The target was the CRISPR-associated endoribonuclease Cas2: MFILISYDIPHDKRRSKIAKTLENFGKRVQYSVFECQLTDSQLADVRGRLTALVVPNEDSIRFYSLPKDAVTAMLILGHGVVTHDPSFYWTD

The starting design was a 66-residue minibinder: SNLSSVAQILMPLIEKMRREARQSDDRADIAFAKGKNLEYIEKYSAAGSLSPREADILLAELNKPN

Structure prediction before any mutation:
Amino acid sequence: MFILISYDIPHDKRRSKIAKTLENFGKRVQYSVFECQLTDSQLADVRGRLTALVVPNEDSIRFYSLPKDAVTAMLILGHGVVTHDPSFYWTD
Amino acid sequence: SNLSSVAQILMPLIEKMRREARQSDDRADIAFAKGKNLEYIEKYSAAGSLSPREADILLAELNKPN
């Protein structure tokens, strides 16, 4: 599954720990957004880990599922220029 | 909403990028995040997951001053 994880966490230490956790599952694409390719079990794992860290009345974390069709279409264009192709080196 | 599911995802990410840019002096991080959102718009437009109108709306938001 192609998932974007966006978070708003005011507390600095908690935000850092959430970011470090997300580095195990994907790559940062914005200051508070990670791009992840996850299996169902990996999604359940990351949800469980983040649930243990959040303070519900202060924090929010959003999970966005993006369609695979766009990933497949960009792979057909097929060039691995790192800086300008969001689908470079992503196989689908 | 009249927006596709991809547009409904990308719009808040672009808005968040702009809020974060107002809070940061790191122009390289801002440029990187802007580049990633542009790449998503182009990618999903090419795949047919965004209409030309939706892509124009997202590009307009991406290019607004912070």

The site was mostly beta strand, with a hydrophobic patch (target L4, V33, Y64 and L66, next to P67) and a more polar stretch (target K27 to S32, with D8 and E35 nearby). The binder lay against it with helices 1 and 2. All structures and binding outcomes here were computed, and none was checked by experiment. Each design was compared with the parent, meaning the best design up to that point. Residues belong to the binder unless marked as the target's.

## Design 1: I9L, L13I

The pair I9L and L13I was predicted to bind much worse. In the parent, I9 rested on target Y64 and L66, while L13 touched target L4, V33 and Y64 and made a backbone hydrogen bond to target Q30. The variant could not be placed reliably. Swapping these isomers preserves hydrophobicity but moves the side-chain branch, so shape probably mattered.

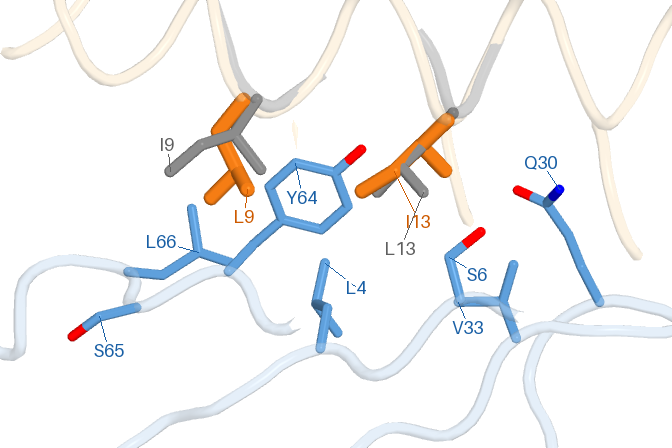
L13I and I9L near target L4, V33, Y64 and L66, with old side chains gray, new ones orange and target residues blue. Dashes in these pictures mark polar contacts in a single prediction; the description keeps to bonds found in a majority of the models.

## Design 2: L13W, K43Y

Combining L13W with K43Y was expected to reduce affinity sharply. No dependable binding mode emerged. K43 had only grazed target A70, V71 and W90, so the likelier cause was an indole crowding the space leucine had filled against target L4 and V33.

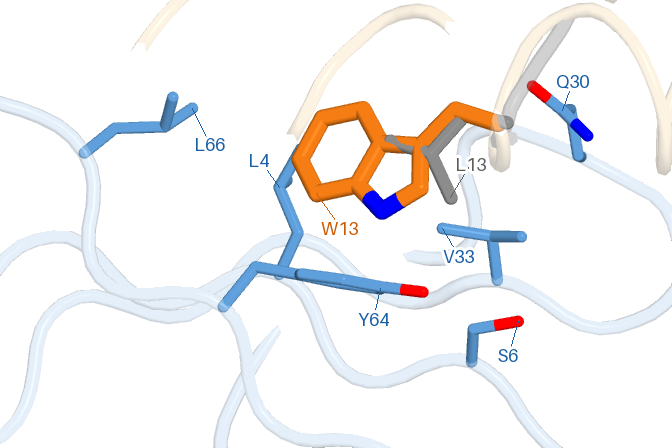
L13W near target L4, V33 and Y64.

## Design 3: I9V, M17R, A33H, E39H

Together, I9V, M17R, A33H and E39H were predicted to be strongly deleterious. M17 and A33 had both lain against target Q30, whereas E39 had no lasting contact. The complex was too uncertain to interpret, though a charge and a ring beside target Q30, or a shorter side chain at position 9, could each have hurt.

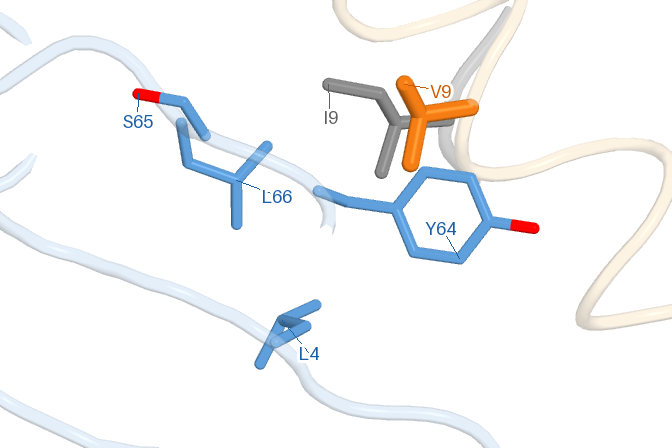
I9V near target Y64 and L66.

## Design 4: K16L, E20I

With K16L and E20I, the binder was predicted to bind far worse. K16 had formed a salt bridge with target D8 and a hydrogen bond to the target Y7 backbone. E20 had hydrogen-bonded to target S32 and leaned on target Y31. Aliphatic side chains cannot supply those polar bonds, which may explain why no convincing complex formed.

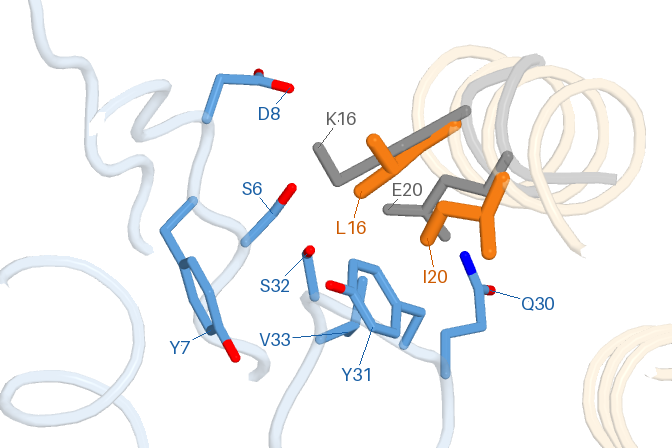
K16L and E20I near target Y7, D8, Y31 and S32.

## Design 5: I9V, M17T, A33Y, E39Y

A large drop in affinity was expected from I9V, M17T, A33Y and E39Y. The binder again had no well-defined position. Threonine has less reach than the methionine that met target Q30, and tyrosine needs far more room than alanine. Since design 3 changed the same positions, the culprit remained unclear.

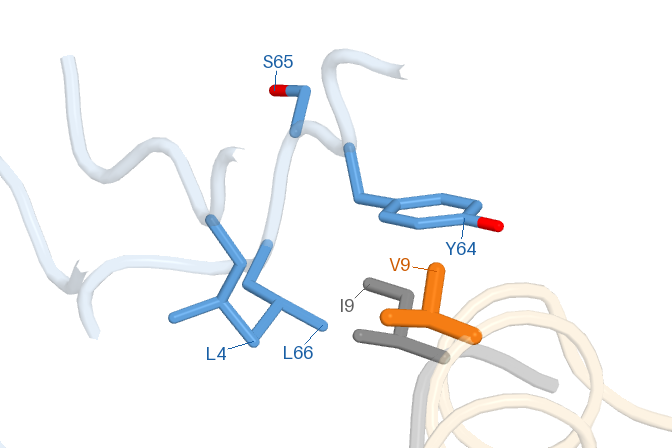
I9V beside target L4, Y64 and L66.

## Design 6: D29Q, F32Y

D29Q plus F32Y was predicted to bind better. Y32 sat on target V29 just as phenylalanine had, and Q29 brushed target R28 through Y31, where aspartate had made no steady contact. A longer, neutral side chain may have suited this edge, but such small contact changes did not fully explain the gain. This design became the parent.

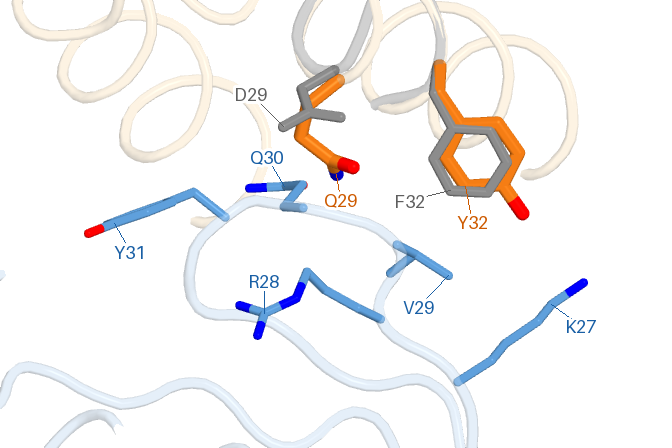
F32Y and D29Q beside target R28, V29, Q30 and Y31.

## Design 7: K16N, Y44W

The substitutions K16N and Y44W were expected to reduce affinity. N16 hydrogen-bonded to target Q30 and S32, but gave up lysine's bonds to target D8 and Y7. W44 kept the contact with target L66 and added target F2. Elsewhere, M17 and E20 gained backbone hydrogen bonds, while M17's packing and N37's hydrogen bond with target Q30 disappeared. The new contacts apparently did not make up for those lost, including the salt bridge.

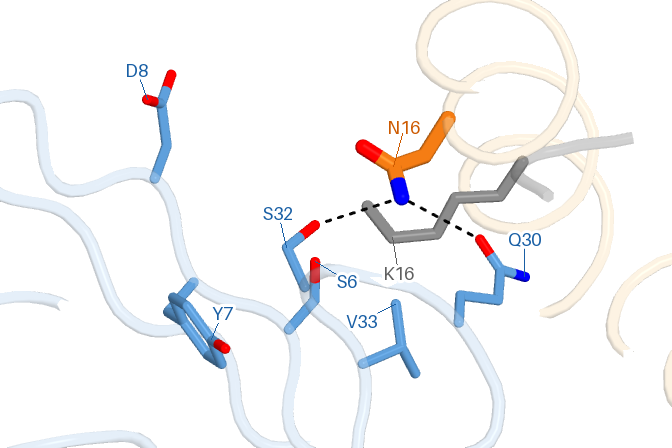
K16N among target Y7, D8, Q30 and S32.

## Design 8: Q8E, N37G

Q8E with N37G was predicted to be highly deleterious. Q8 had no regular partner, but N37 had hydrogen-bonded to target Q30. Glycine removes that side chain and tends to destabilize helices, making it the likelier reason the binder found no credible placement.

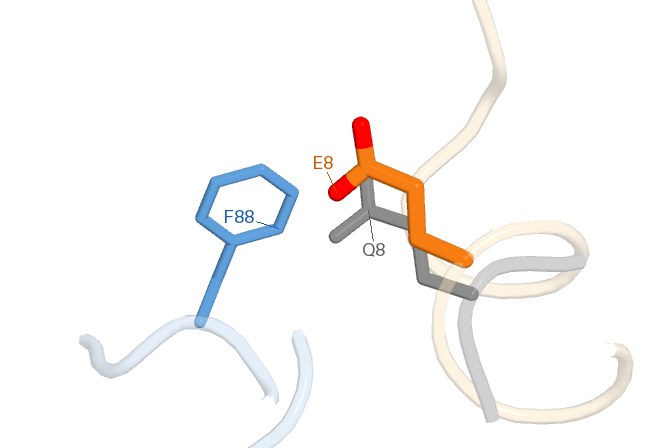
Q8E near target F88.

## Design 9: Q8E, L13S, M17S, K36A

The design carrying Q8E, L13S, M17S and K36A was predicted to bind much worse. The modelled complex was unreliable. Alanine removed a positive charge near target K27, but also K36's salt bridge to target E35 and its contact with target V29. The serines probably left too little nonpolar surface against target L4, V33 and Q30.

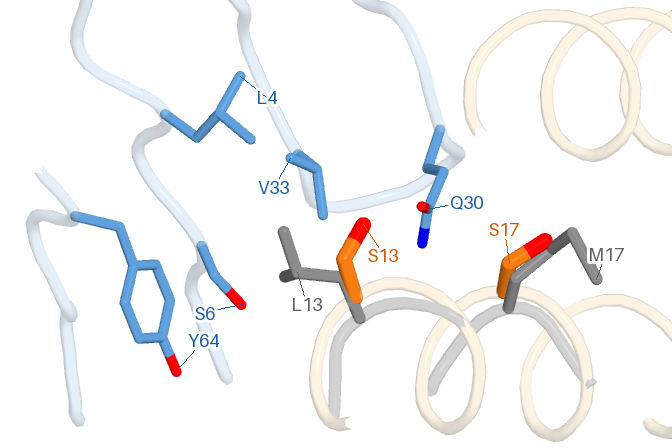
L13S and M17S near target L4, Q30 and V33.

## Design 10: P12M, K64R

P12M and K64R together were expected to enhance affinity. Proline had hardly reached target Y64, whereas methionine settled against it. Replacing proline also restores a backbone NH, which may have steadied helix 1. Neither lysine nor arginine at position 64 held a target contact, so P12M was the more plausible contributor. Q29 gained contact with target Y31, while L13 lost target Y64 and Y40 lost target L4. Both substitutions were carried forward.

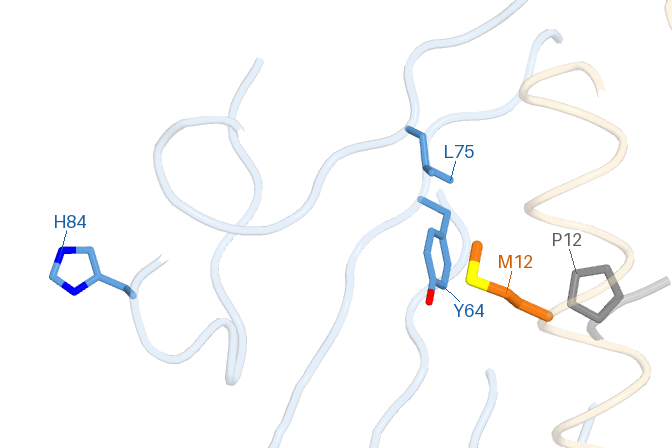
P12M beside target Y64, L75 and H84.

## Design 11: K36Y, K43D, S49L, L62V

With K36Y, K43D, S49L and L62V, the binder was predicted to bind better. Lysine 36 had held a positive charge close to target K27. Tyrosine instead lay against that residue and hydrogen-bonded to it, while still covering target V29. L49 made a firm contact with target P67, which serine had only skimmed. D43 lost lysine's hydrogen bond to the target K68 backbone, and position 62 stayed out of contact.

The binder also shifted, and Y32 gained a hydrogen bond to the target R28 backbone. Less repulsion and more packing probably both helped, though no substitution was tested alone. This became the new parent.

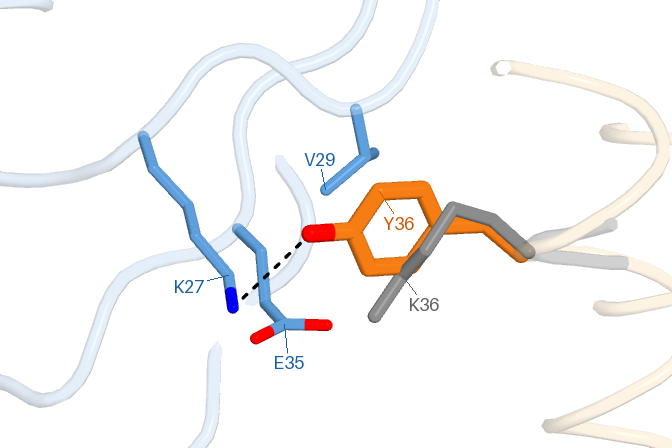
K36Y beside target K27, V29 and E35.

## Design 12: V6L, I9W

Introducing V6L and I9W was expected to reduce affinity greatly. V6 had nestled against target L66 and P67, next to I9 on target Y64 and L66. Enlarging both neighbours may have overfilled this patch, and the binder's position became uncertain.

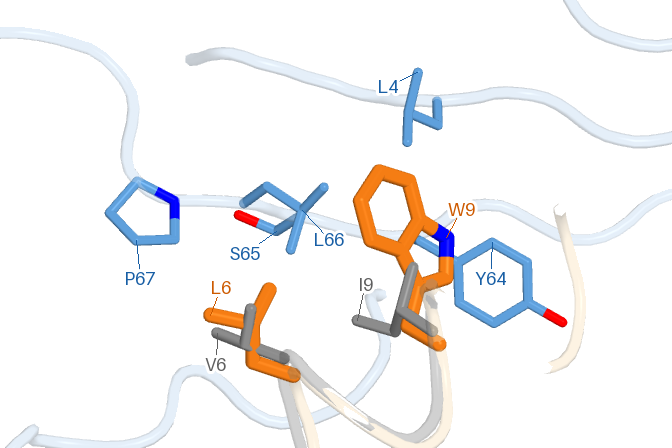
I9W and V6L near target Y64, L66 and P67.

## Design 13: S5R, V6W, I9T, E20L

S5R, V6W, I9T and E20L were predicted to be severely deleterious as a set. No trustworthy complex resulted. S5 had no steady contact, but the other substitutions put bulk by target P67, a hydroxyl by target L66, and a side chain unable to hydrogen-bond by target S32. Any of these could have contributed.

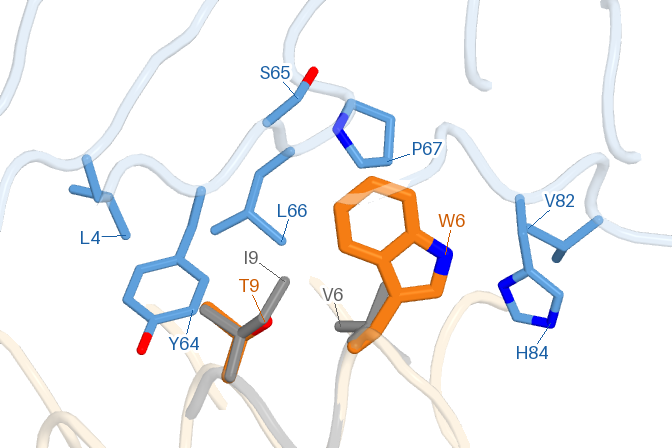
I9T and V6W near target Y64, L66 and P67.

## Design 14: L13F, K16R, E20Q, Y40R

The combination of L13F, K16R, E20Q and Y40R was predicted to bind far worse. It yielded no clear binding arrangement. Arginine keeps the charge that K16 offered target D8, and glutamine could still hydrogen-bond to target S32, but their geometry or bonding pattern differs. Y40's hydroxyl had bonded to target E35, and an arginine there evidently did not rescue the set.

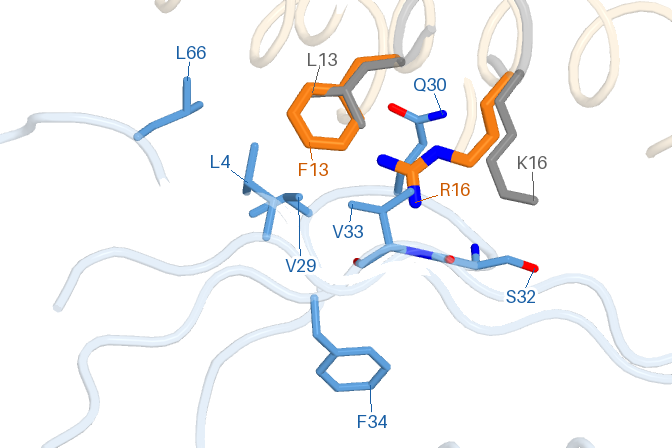
K16R and L13F near target L4, S32 and V33.

## Design 15: A33K, N37R

Affinity was expected to fall steeply with A33K and N37R. Both original residues, a helical turn apart, had met target Q30, one by packing and one by a hydrogen bond. Long cationic replacements may have crowded it and repelled each other. The model could not settle on a complex.

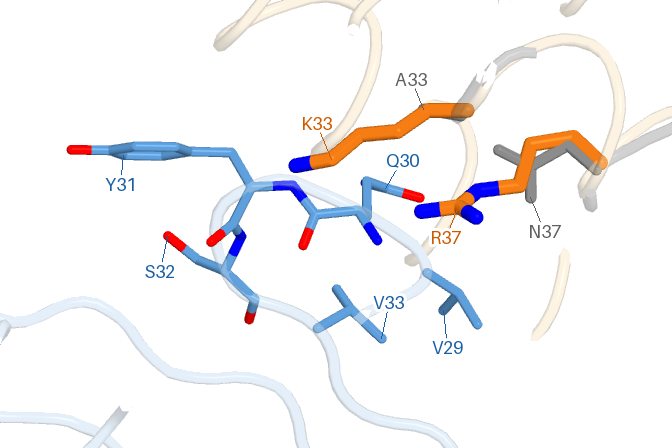
A33K and N37R near target V29, Q30 and Y31.

## Design 16: E20V, Y36A

E20V paired with Y36A was predicted to bind much worse. Valine still touched target Y31 but lost the hydrogen bonds to target S32. Alanine let go of target K27 and only brushed target V29 and Q30. The binder moved, breaking the bonds from L13 to target Q30 and from Y32 to target R28. A new salt bridge from R19 to target D8 and contact between Y40 and target L4 apparently could not compensate.

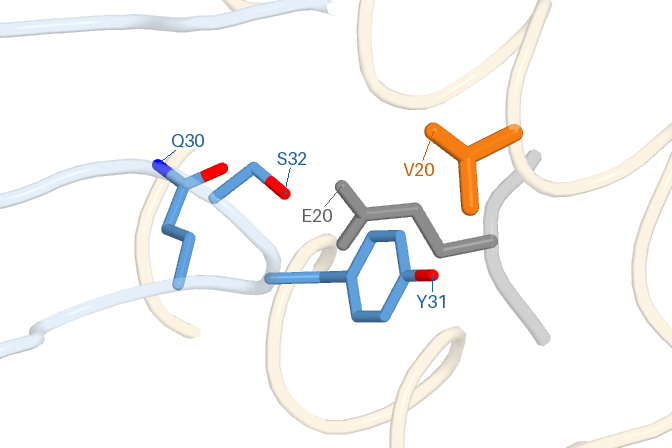
E20V beside target Q30, Y31 and S32.

## Design 17: S5D, I9L

S5D and I9L were predicted to be deleterious. Position 5 had no steady contact either way. L9 kept target Y64 but traded target L66 for L4. V6 also lost target L66, and Y44 lost its hydrogen bond to the target P67 backbone. Isoleucine's shape therefore seemed to help seat this end of the binder, although S5D could have played a part.

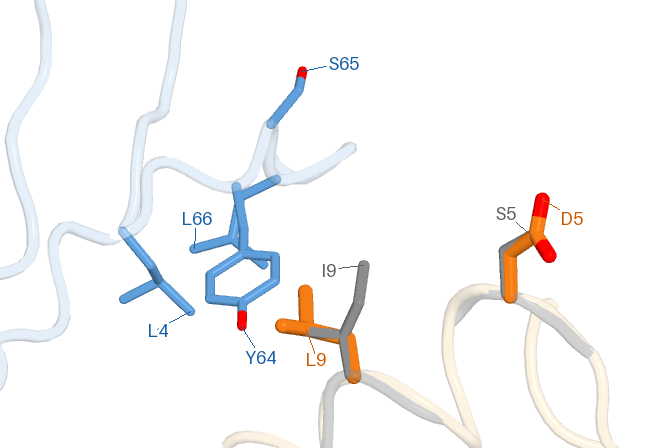
I9L and S5D near target L4, Y64 and L66.

## Design 18: V6S, M12L, Q29H, L49W

Making V6S, M12L, Q29H and L49W was expected to reduce affinity drastically. The predicted placement was unconvincing. V6 and L49 had both touched target P67, where serine may have been too polar and tryptophan too large. Leucine may also have lacked methionine's reach to target Y64. Q29 had been only marginally involved.

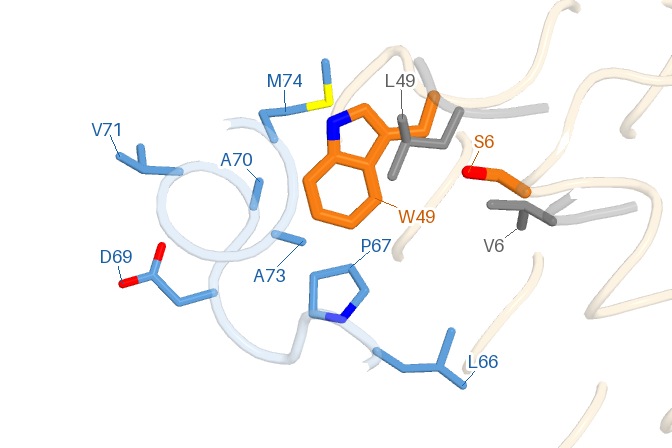
L49W and V6S near target L66, P67 and A70.

## Design 19: L13F, Y32L, Y40N, Y44L

The design with L13F, Y32L, Y40N and Y44L was predicted to bind far worse. F13 kept leucine's contacts and added target Y64, which pointed suspicion at the missing tyrosines. L32 lost the bond to target R28 and scarcely met target V29, N40 lost target E35, and L44 left target L66 and P67. The binder shifted, and new polar contacts from K16, R19 and Y36 did not seem to offset the losses.

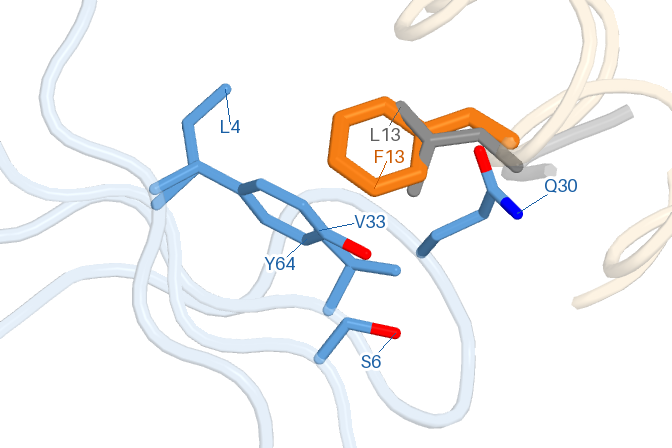
L13F among target L4, Q30, V33 and Y64.

## The final design

Design 11 was the best overall. It had a confidently modelled interface and was predicted to bind far better than the start, carrying P12M, D29Q, F32Y, K36Y, K43D, S49L, L62V and K64R.

Final sequence: SNLSSVAQILMMLIEKMRREARQSDDRAQIAYAKGYNLEYIEDYSAAGLLSPREADILLAEVNRPN

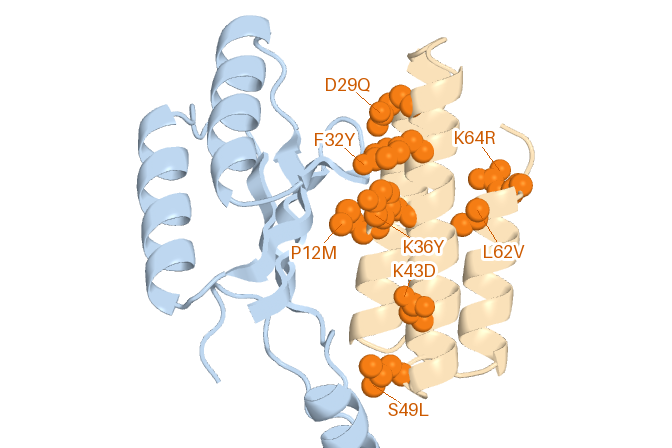
The final complex, with the target pale blue, the binder pale orange and side chains that differ from the start as orange spheres.

## What this target wants

Substitutions always came in groups, so preferences at single positions are inferences. On the hydrophobic patch from target L4 and V33 to Y64, L66 and P67, the predictions favored medium-sized nonpolar side chains: V6, I9, M12, L13 and L49. On the polar side, they favored K16 reaching target D8 and Y7, E20 bonding to target S32, and M17, a small A33 and N37 around target Q30. Along helix 2, they favored tyrosines, which offer both a ring and a hydroxyl: Y32 at target R28 and V29, Y36 at target K27 and V29, Y40 at target E35, and Y44 at target L66 and P67.

The predictions disfavored designs that put tryptophan or small polar residues on the hydrophobic patch, made position 16 or 20 aliphatic, crowded target Q30, or stripped out the tyrosines. Even isomer swaps at positions 9 and 13 fared poorly. The predicted gains came with changes around the rim that left the central contacts largely in place.